# Editing a minibinder against a Photobacterium four-helix bundle protein

The target is a four-helix bundle protein from Photobacterium.

Target sequence: MQFQKLEVWKRSFNLTKQITLDVQNCKDFSFKDQISRSALSIPSNIAEGEERETNAEAARFLYIAKGSCGELYTQILLGKEIGYINSAKADTYLKEALSISRMLAGLIKYRKGNVR

Starting binder sequence: DEDEFEELKAEFTEDFAEIFNDFKESGNKEEFYEDLTELVEELFDEYIELDSDYVYELFDEFQELFSDAFSDEEFVKLLKQ

Predicted starting complex, target first:
């Protein structure tokens, strides 16, 4: 599939995998469920957007993925400070979520054809 | 530019402090999580378009503010109850 060649999809897929494995033994089921859903939403919506026929629809799904980056970032911050996520790993995940969001912003502009 | 960047930092620092102070007074965890998430999403929306140098500095500053707030043992106890 074409979306699998996108750097942003690959990185978001890997981030989802890393986080899911890191929290799999977390006994706070609400936190585990929420962070896993936020993480998975990113590559899922990127893939969905790449299957849309119009750039407007594609951009809509990319906006959803970008919103999930913000949610995920918040959850990683909290997980780090309350001890659910190892600090060094959390710092890596925070930088990755930021990078993915920046890549999504660029892809959204590309899909909308915004010439400024 | 540097002036616009400093204004952004001041704004989110004020908003951040308000969110934490409101939680200390109310104990309302759901409101705290919602307000914090909204602040982060707003920073992502407005901040991601800045030059790389400013983006990483702003996020480093935000992470520092967050870590400093969680060093307050009373705050952490309240959040975990």
């Amino acid at each position: 599939m074409q979306f699998q060649k996108l750097e942003v999809w690959k990185r978001s897929f890997n981030l989802t995998k890393q986080i899911t494995l890191d929290v799999q033994n977390c006994k706070d089921f609400s936190f585990k469920d929420q962070i896993s859903r936020s993480a998975l939403s990113i590559p899922s919506n990127i893939a969905e957007g790449e299957e849309r026929e119009t750039n407007a629809e594609a951009a809509r799904f990319l906006y959803i993925a970008k919103g999930s980056c913000g949610e995920l970032y918040t959850q990683i911050l909290l997980g780090k400070e309350i001890g659910y996520i190892n600090s060094a790993k959390a710092d890596t995940y925070l930088k990755e979520a930021l990078s993915i969001s920046r890549m999504l912003a660029g892809l959204i502009k590309y899909r909308k054809g915004n010439v400024r | 530019d540097e002036d616009e960047f400093e204004e952004l930092k001041a704004e989110f620092t004020e908003d951040f402090a308000e969110i934490f102070n409101d939680f200390k007074e109310s104990g309302n965890k759901e409101e705290f999580y919602e307000d914090l998430t909204e602040l982060v999403e707003e920073l992502f929306d407005e901040y991601i378009e800045l030059d790389s140098d400013y983006v990483y500095e702003l996020f480093d500053e935000f992470q520092e503010l967050f870590s400093d707030a969680f060093s307050d043992e009373e705050f952490v106890k309240l959040l975990k109850q």

Every structure and every effect on binding described here comes from computation, not from experiment.

1. Binder Y33 (helix 2) touches target L78, F44 (helix 2) sits against target C69, G70, Y73, L98 and S101, and F70 (helix 3) meets target L78 and E81. Would Y33→L + F44→L + F70→Y compromise the binder's hold? Yes, the predicted hold is far weaker. No reliable bound structure emerges, so contacts cannot explain the loss.

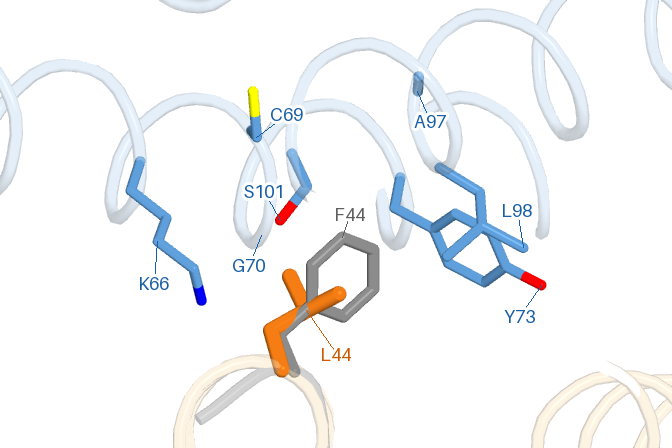
F44→L, with the old side chain gray, the new one orange, and target residues including G70, Y73 and L98 blue. Here and below, any dashes link polar atoms that lie close in one sampled model; the text counts only contacts that most of the models share.

2. In binder helix 2, L36 rests on target T74 and L78, and E49 forms a salt bridge with target K109. Does L36→Y + E49→M gain affinity? No, predicted affinity falls sharply. Y36 keeps the same partners, while M49 trades the bridge for contact with target A105. The lost charge pair or the bulkier ring may be responsible.

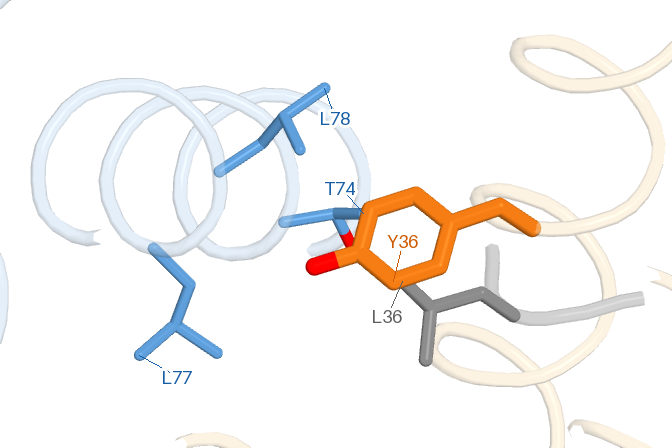
L36→Y beside target T74, L77 and L78.

3. Binder F32 (helix 2) grazes target L78, while Y56 and F59 (helix 3) touch target L98, and F59 also target Y73. Does F32→Y + Y56→Q + F59→L bind better or worse than the parent sequence? Far worse, by prediction. The binder's placement becomes uncertain, perhaps because two rings leave a hydrophobic patch.

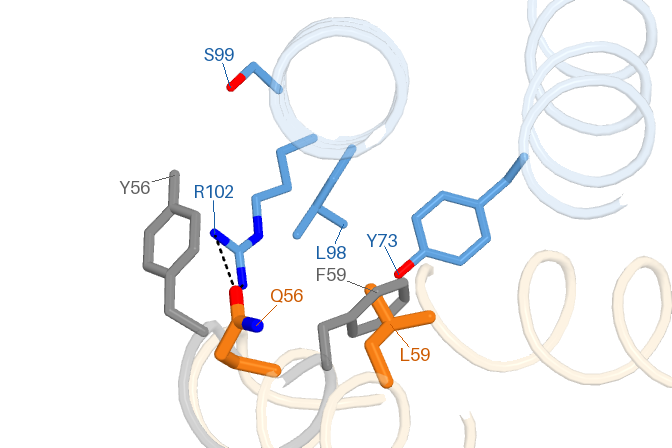
F59→L and Y56→Q near target Y73 and L98.

4. Binder F44 covers the patch around target G70. In helix 3, S52 brushes target R102, and Q63 hydrogen-bonds to target Y73 and touches L94. Would F44→T + S52→E + Q63→M tighten or loosen the grip? It is predicted to loosen it greatly. With no dependable complex to inspect, the cause stays open.

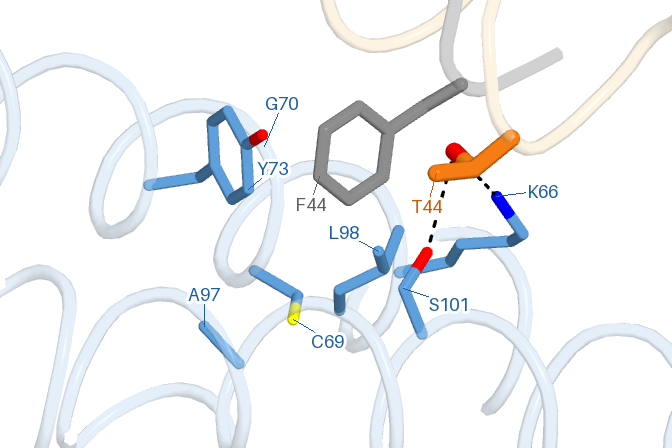
F44→T facing target C69, G70, Y73 and L98.

5. In binder helix 2, Y33 touches target L78, and I48 lies against target S101 and R102, with a backbone hydrogen bond to the latter. Would Y33→I + I48→E compromise the hold? Unlikely; the modelled hold tightens, and this design becomes the parent sequence. I33 still meets target L78, while E48 forms a salt bridge with target K66 and touches A105. The new charge pair plausibly helps, though neither edit is tested alone.

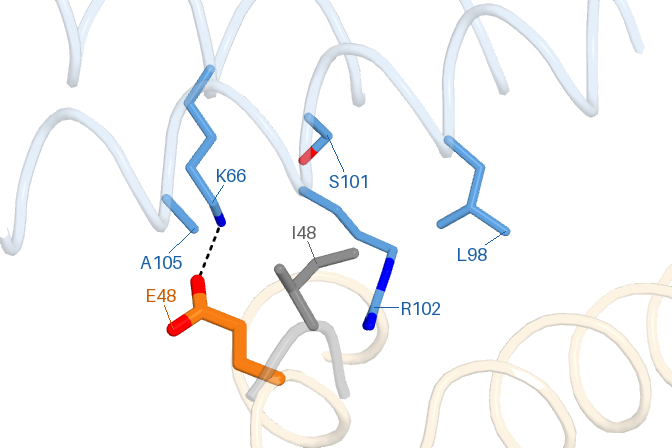
I48→E among target K66, S101, R102 and A105.

6. Binder I33 touches target L78, and Y56 contacts target L98 and now hydrogen-bonds to S99. Does I33→V + Y56→V raise affinity? No, computed affinity drops steeply. V33 keeps its partner, but V56 makes no lasting contact, and neighboring V55 loses target L98 and R102. This end of helix 3 may be less well seated.

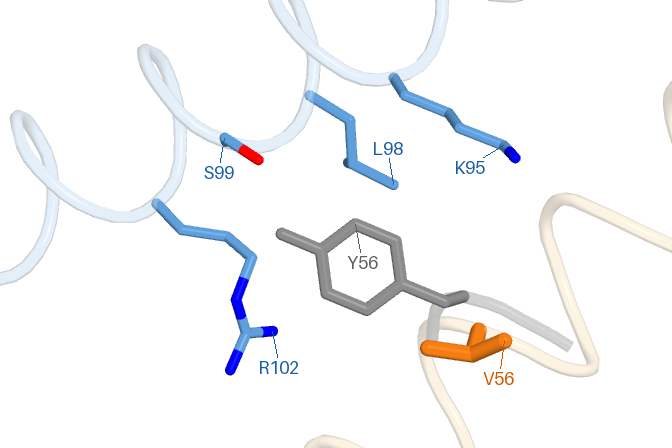
Y56→V near target L98, S99 and R102.

7. Along binder helix 3, S52 hydrogen-bonds to target R102, V55 touches target L98 and R102, and F66 covers target L77, L78 and E81. Is S52→H + V55→A + F66→L a better or worse binder than the parent sequence? Much worse, the prediction says. No trustworthy arrangement is found, so lost hydrophobic bulk is only a possible reason.

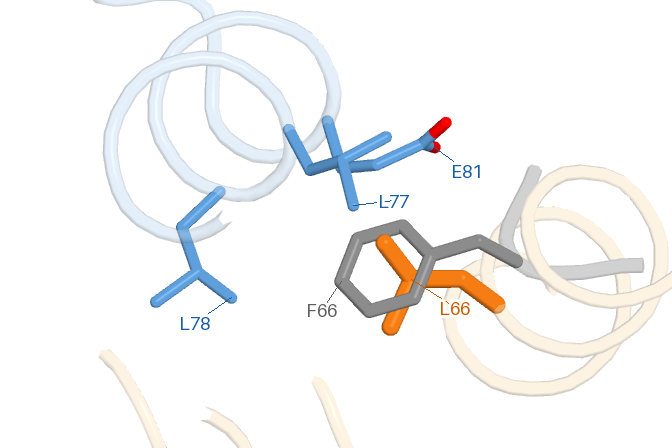
F66→L beside target L77, L78 and E81.

8. Binder T13 (helix 1) has no stable target contact, Y47 (helix 2) skims target R102, and F66 covers target L77, L78 and E81. Would T13→L + Y47→M + F66→V tighten or loosen the grip? It is predicted to tighten it, and all three edits enter the parent sequence. L13 stays off the target, V66 keeps only target L77, and M47 settles against target L98 and R102. Flexible methionine may fit there better than a rigid ring, although its share of the gain is unknown.

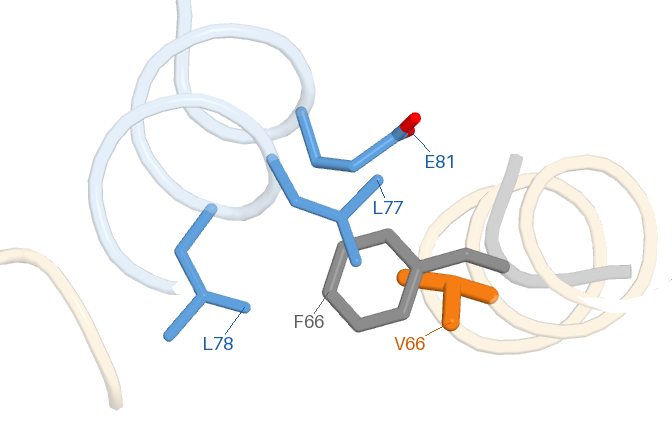
F66→V beside target L77, L78 and E81.

9. Binder F44 spans the patch around target G70, and S52 hydrogen-bonds to target R102. Would F44→I + S52→E weaken the hold? Yes, the expected loss is large. I44 keeps target Y73 and L98 but loses C69, G70 and S101, and E52 finds no steady partner. Glycine leaves a hollow on a helix surface, which a ring probably fills better than a shorter, branched side chain.

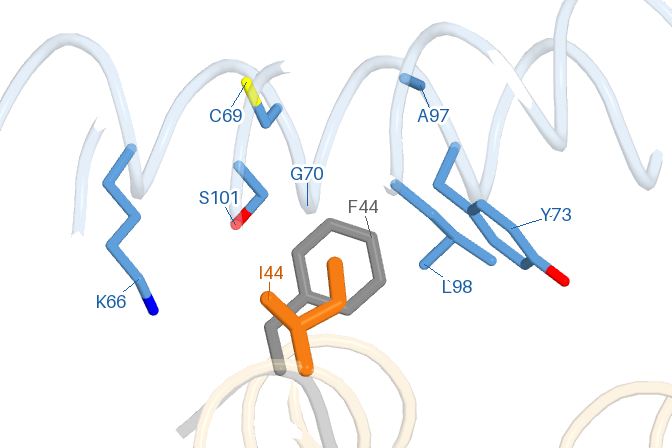
F44→I facing target G70, Y73, L98 and S101.

10. Binder Q63 leans on and hydrogen-bonds to target Y73, and binder K80 (helix 4) lies along target I82 and Y84. Does Q63→F + K80→F gain affinity? No, predicted affinity is far lower. The bound arrangement is unresolved, although phenylalanine's inability to make that hydrogen bond could matter.

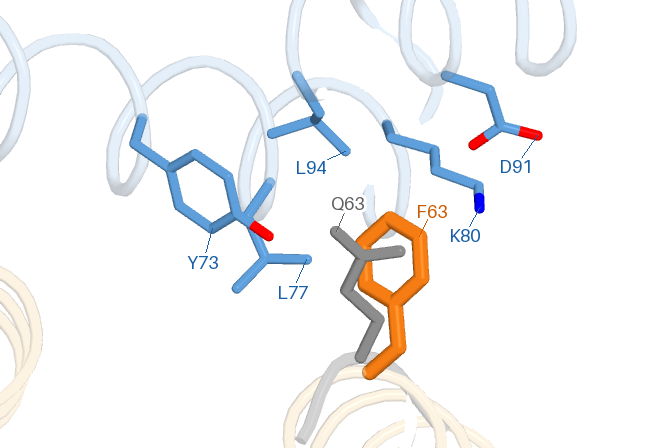
Q63→F near target Y73, L77 and L94.

11. Binder Q63 hydrogen-bonds to target Y73, and L79 (helix 4) touches target I82. Does Q63→L + L79→F bind better or worse than the parent sequence? Worse; modelled binding drops. L63 shifts to target L77, and F79 adds target L78. The added hydrophobic contact apparently does not repay the lost bond.

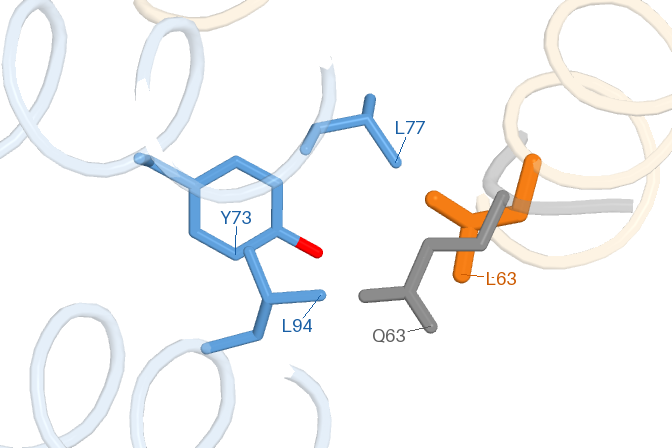
Q63→L near target Y73, L77 and L94.

12. In binder helix 2, V40 sits on target G70 and Y73, and D45 pairs with target K66. Binder V55 just reaches target R102. Would V40→Q + D45→E + V55→Q tighten or loosen the grip? The computed grip loosens greatly. No convincing complex forms, possibly because a longer, polar side chain is hard to bury at position 40.

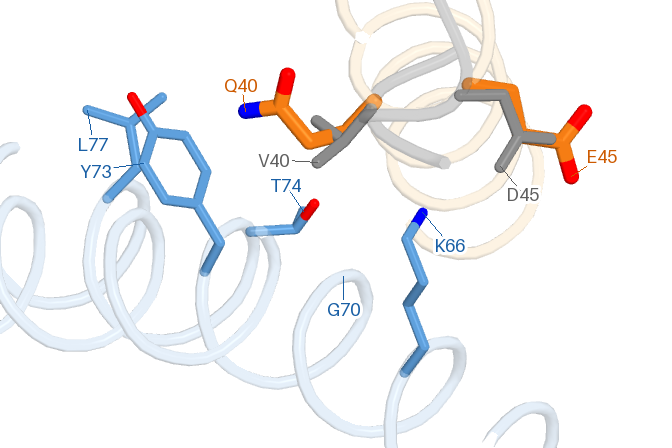
V40→Q and D45→E with target K66, G70 and Y73.

13. In binder helix 3, Q63 hydrogen-bonds to target Y73, and S67 grazes target E81. Would Q63→W + S67→K compromise the hold? Yes, severely in the prediction. W63 keeps the hydrogen bond but rests on target L94 instead of Y73, and K67 has no lasting partner. The bond alone seems insufficient, and tryptophan may be too large.

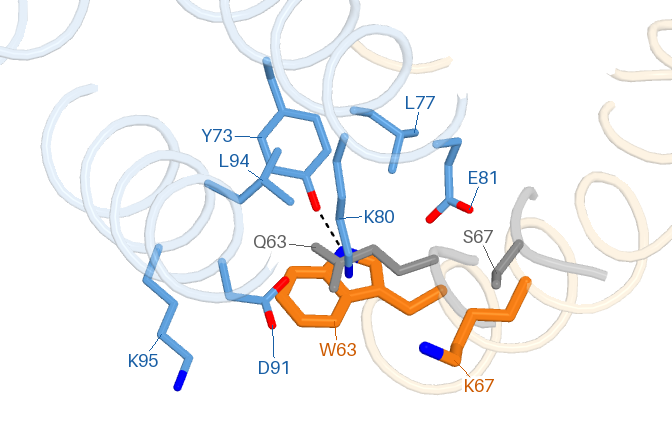
Q63→W and S67→K near target Y73, E81 and L94.

14. Binder F44 covers the patch around target G70, while S52 and Q63 hydrogen-bond to target R102 and Y73 respectively. Does F44→M + S52→E + Q63→D improve affinity? No, predicted affinity falls. M44 keeps the patch except target L98, D63 retains its hydrogen bond, and E52 scarcely reaches target R102. Methionine's reach may explain why this loss is milder than in the earlier designs replacing F44.

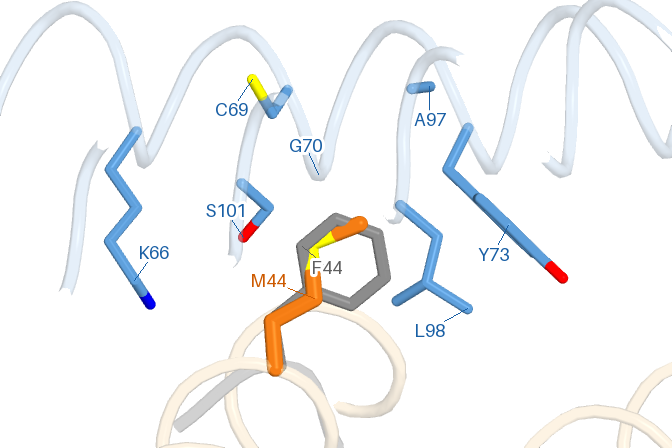
F44→M facing target C69, G70, Y73 and S101.

15. Binder F44 fills the hollow at target G70, and binder K80 touches target I82 and Y84. Would F44→I + K80→L bind better or worse than the parent sequence? Predicted binding is far worse. I44 makes only glancing contacts, and L80 loses target Y84. Isoleucine now fares badly with different accompanying edits, which points toward the missing ring.

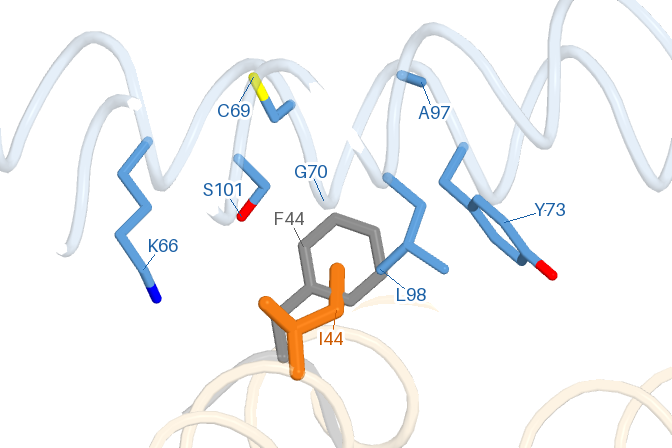
F44→I near target K66, G70 and S101.

16. Binder F44 lies over target G70 and its neighbors, while E48 pairs with target K66 and touches A105. Would F44→Q + E48→D tighten or loosen the grip? The modelled grip is far looser. D48 keeps both partners, whereas Q44 only skims the patch, making position 44 the likelier cause.

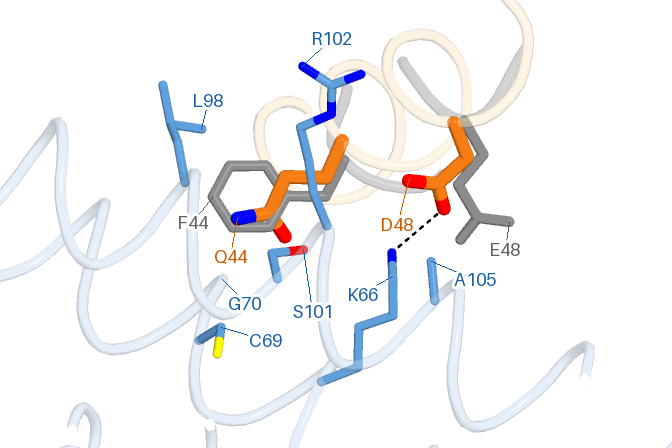
F44→Q and E48→D with target K66, G70, L98 and A105.

17. Binder T37 (helix 2) touches target E71, S67 brushes target E81, and F70 rests on target L78 and E81. Would T37→L + S67→Y + F70→T undermine the hold? Yes, a large loss is predicted. The binder cannot be placed reliably, leaving no contacts to explain why.

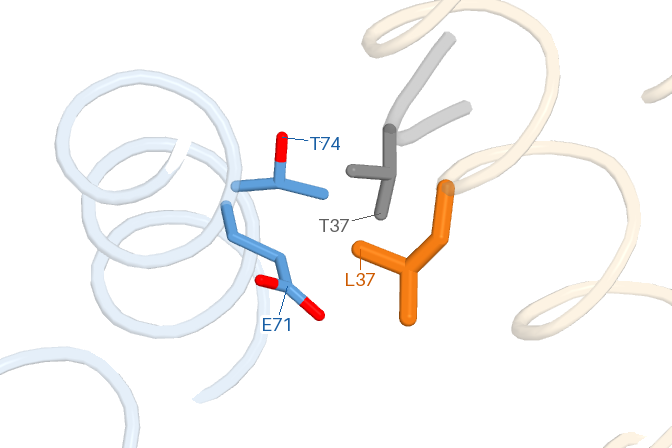
T37→L beside target E71 and T74.

18. Binder E41 (helix 2) lies close to the likewise negative target E71, and Y56 now has no steady target contact. Does E41→K + Y56→K gain affinity? Yes, predicted affinity improves, and both edits are kept. K41 forms a salt bridge with target E71 and touches G67, while K56 stays clear of the target. Turning repulsion into attraction is the likely reason, although the edits are not separated.

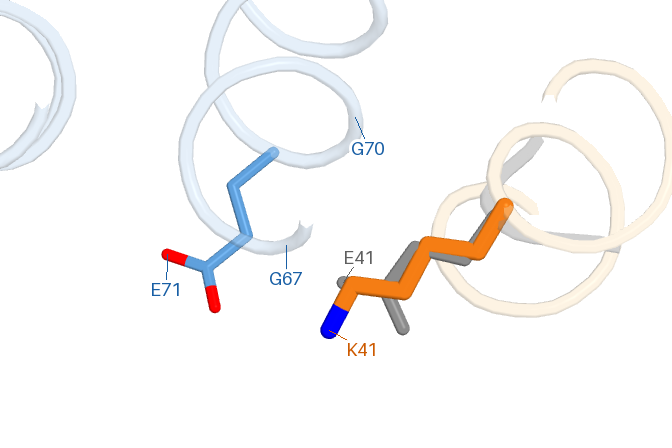
E41→K beside target G67, G70 and E71.

The best design overall is design 18, which carries T13→L + Y33→I + E41→K + Y47→M + I48→E + Y56→K + F66→V. It is predicted to bind far better than the starting binder, with a confidently modelled interface.

Final binder sequence: DEDEFEELKAEFLEDFAEIFNDFKESGNKEEFIEDLTELVKELFDEMEELDSDYVKELFDEFQELVSDAFSDEEFVKLLKQ

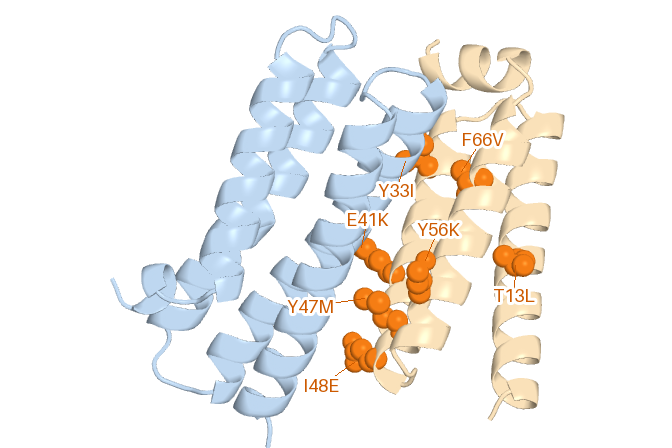
The final complex, with the target pale blue, the binder pale orange, and side chains that differ from the start as orange spheres.

The predictions favor a binder whose helix 2 sets a phenylalanine, F44, over target G70, among C69, Y73, L98 and S101. Hydrophobic binder residues L36, V40, M47 and F59 extend that contact. Around it, complementary charges appear to help: positive at binder position 41 for target E71, and negative at 45 and 48 for target K66.

On helix 3, the favored designs keep a modestly sized polar residue, Q63, hydrogen-bonded to target Y73, and an aromatic F70 against target L78 and E81. Valine can suffice at binder position 66. On helix 4, binder V76, L79 and K80 gather around target I82, with K80 also reaching target Y84.

The predictions argue most consistently against replacing binder F44 or Q63, and they suggest avoiding a negative charge opposite target E71. Because every design combines edits, each of these preferences remains an inference.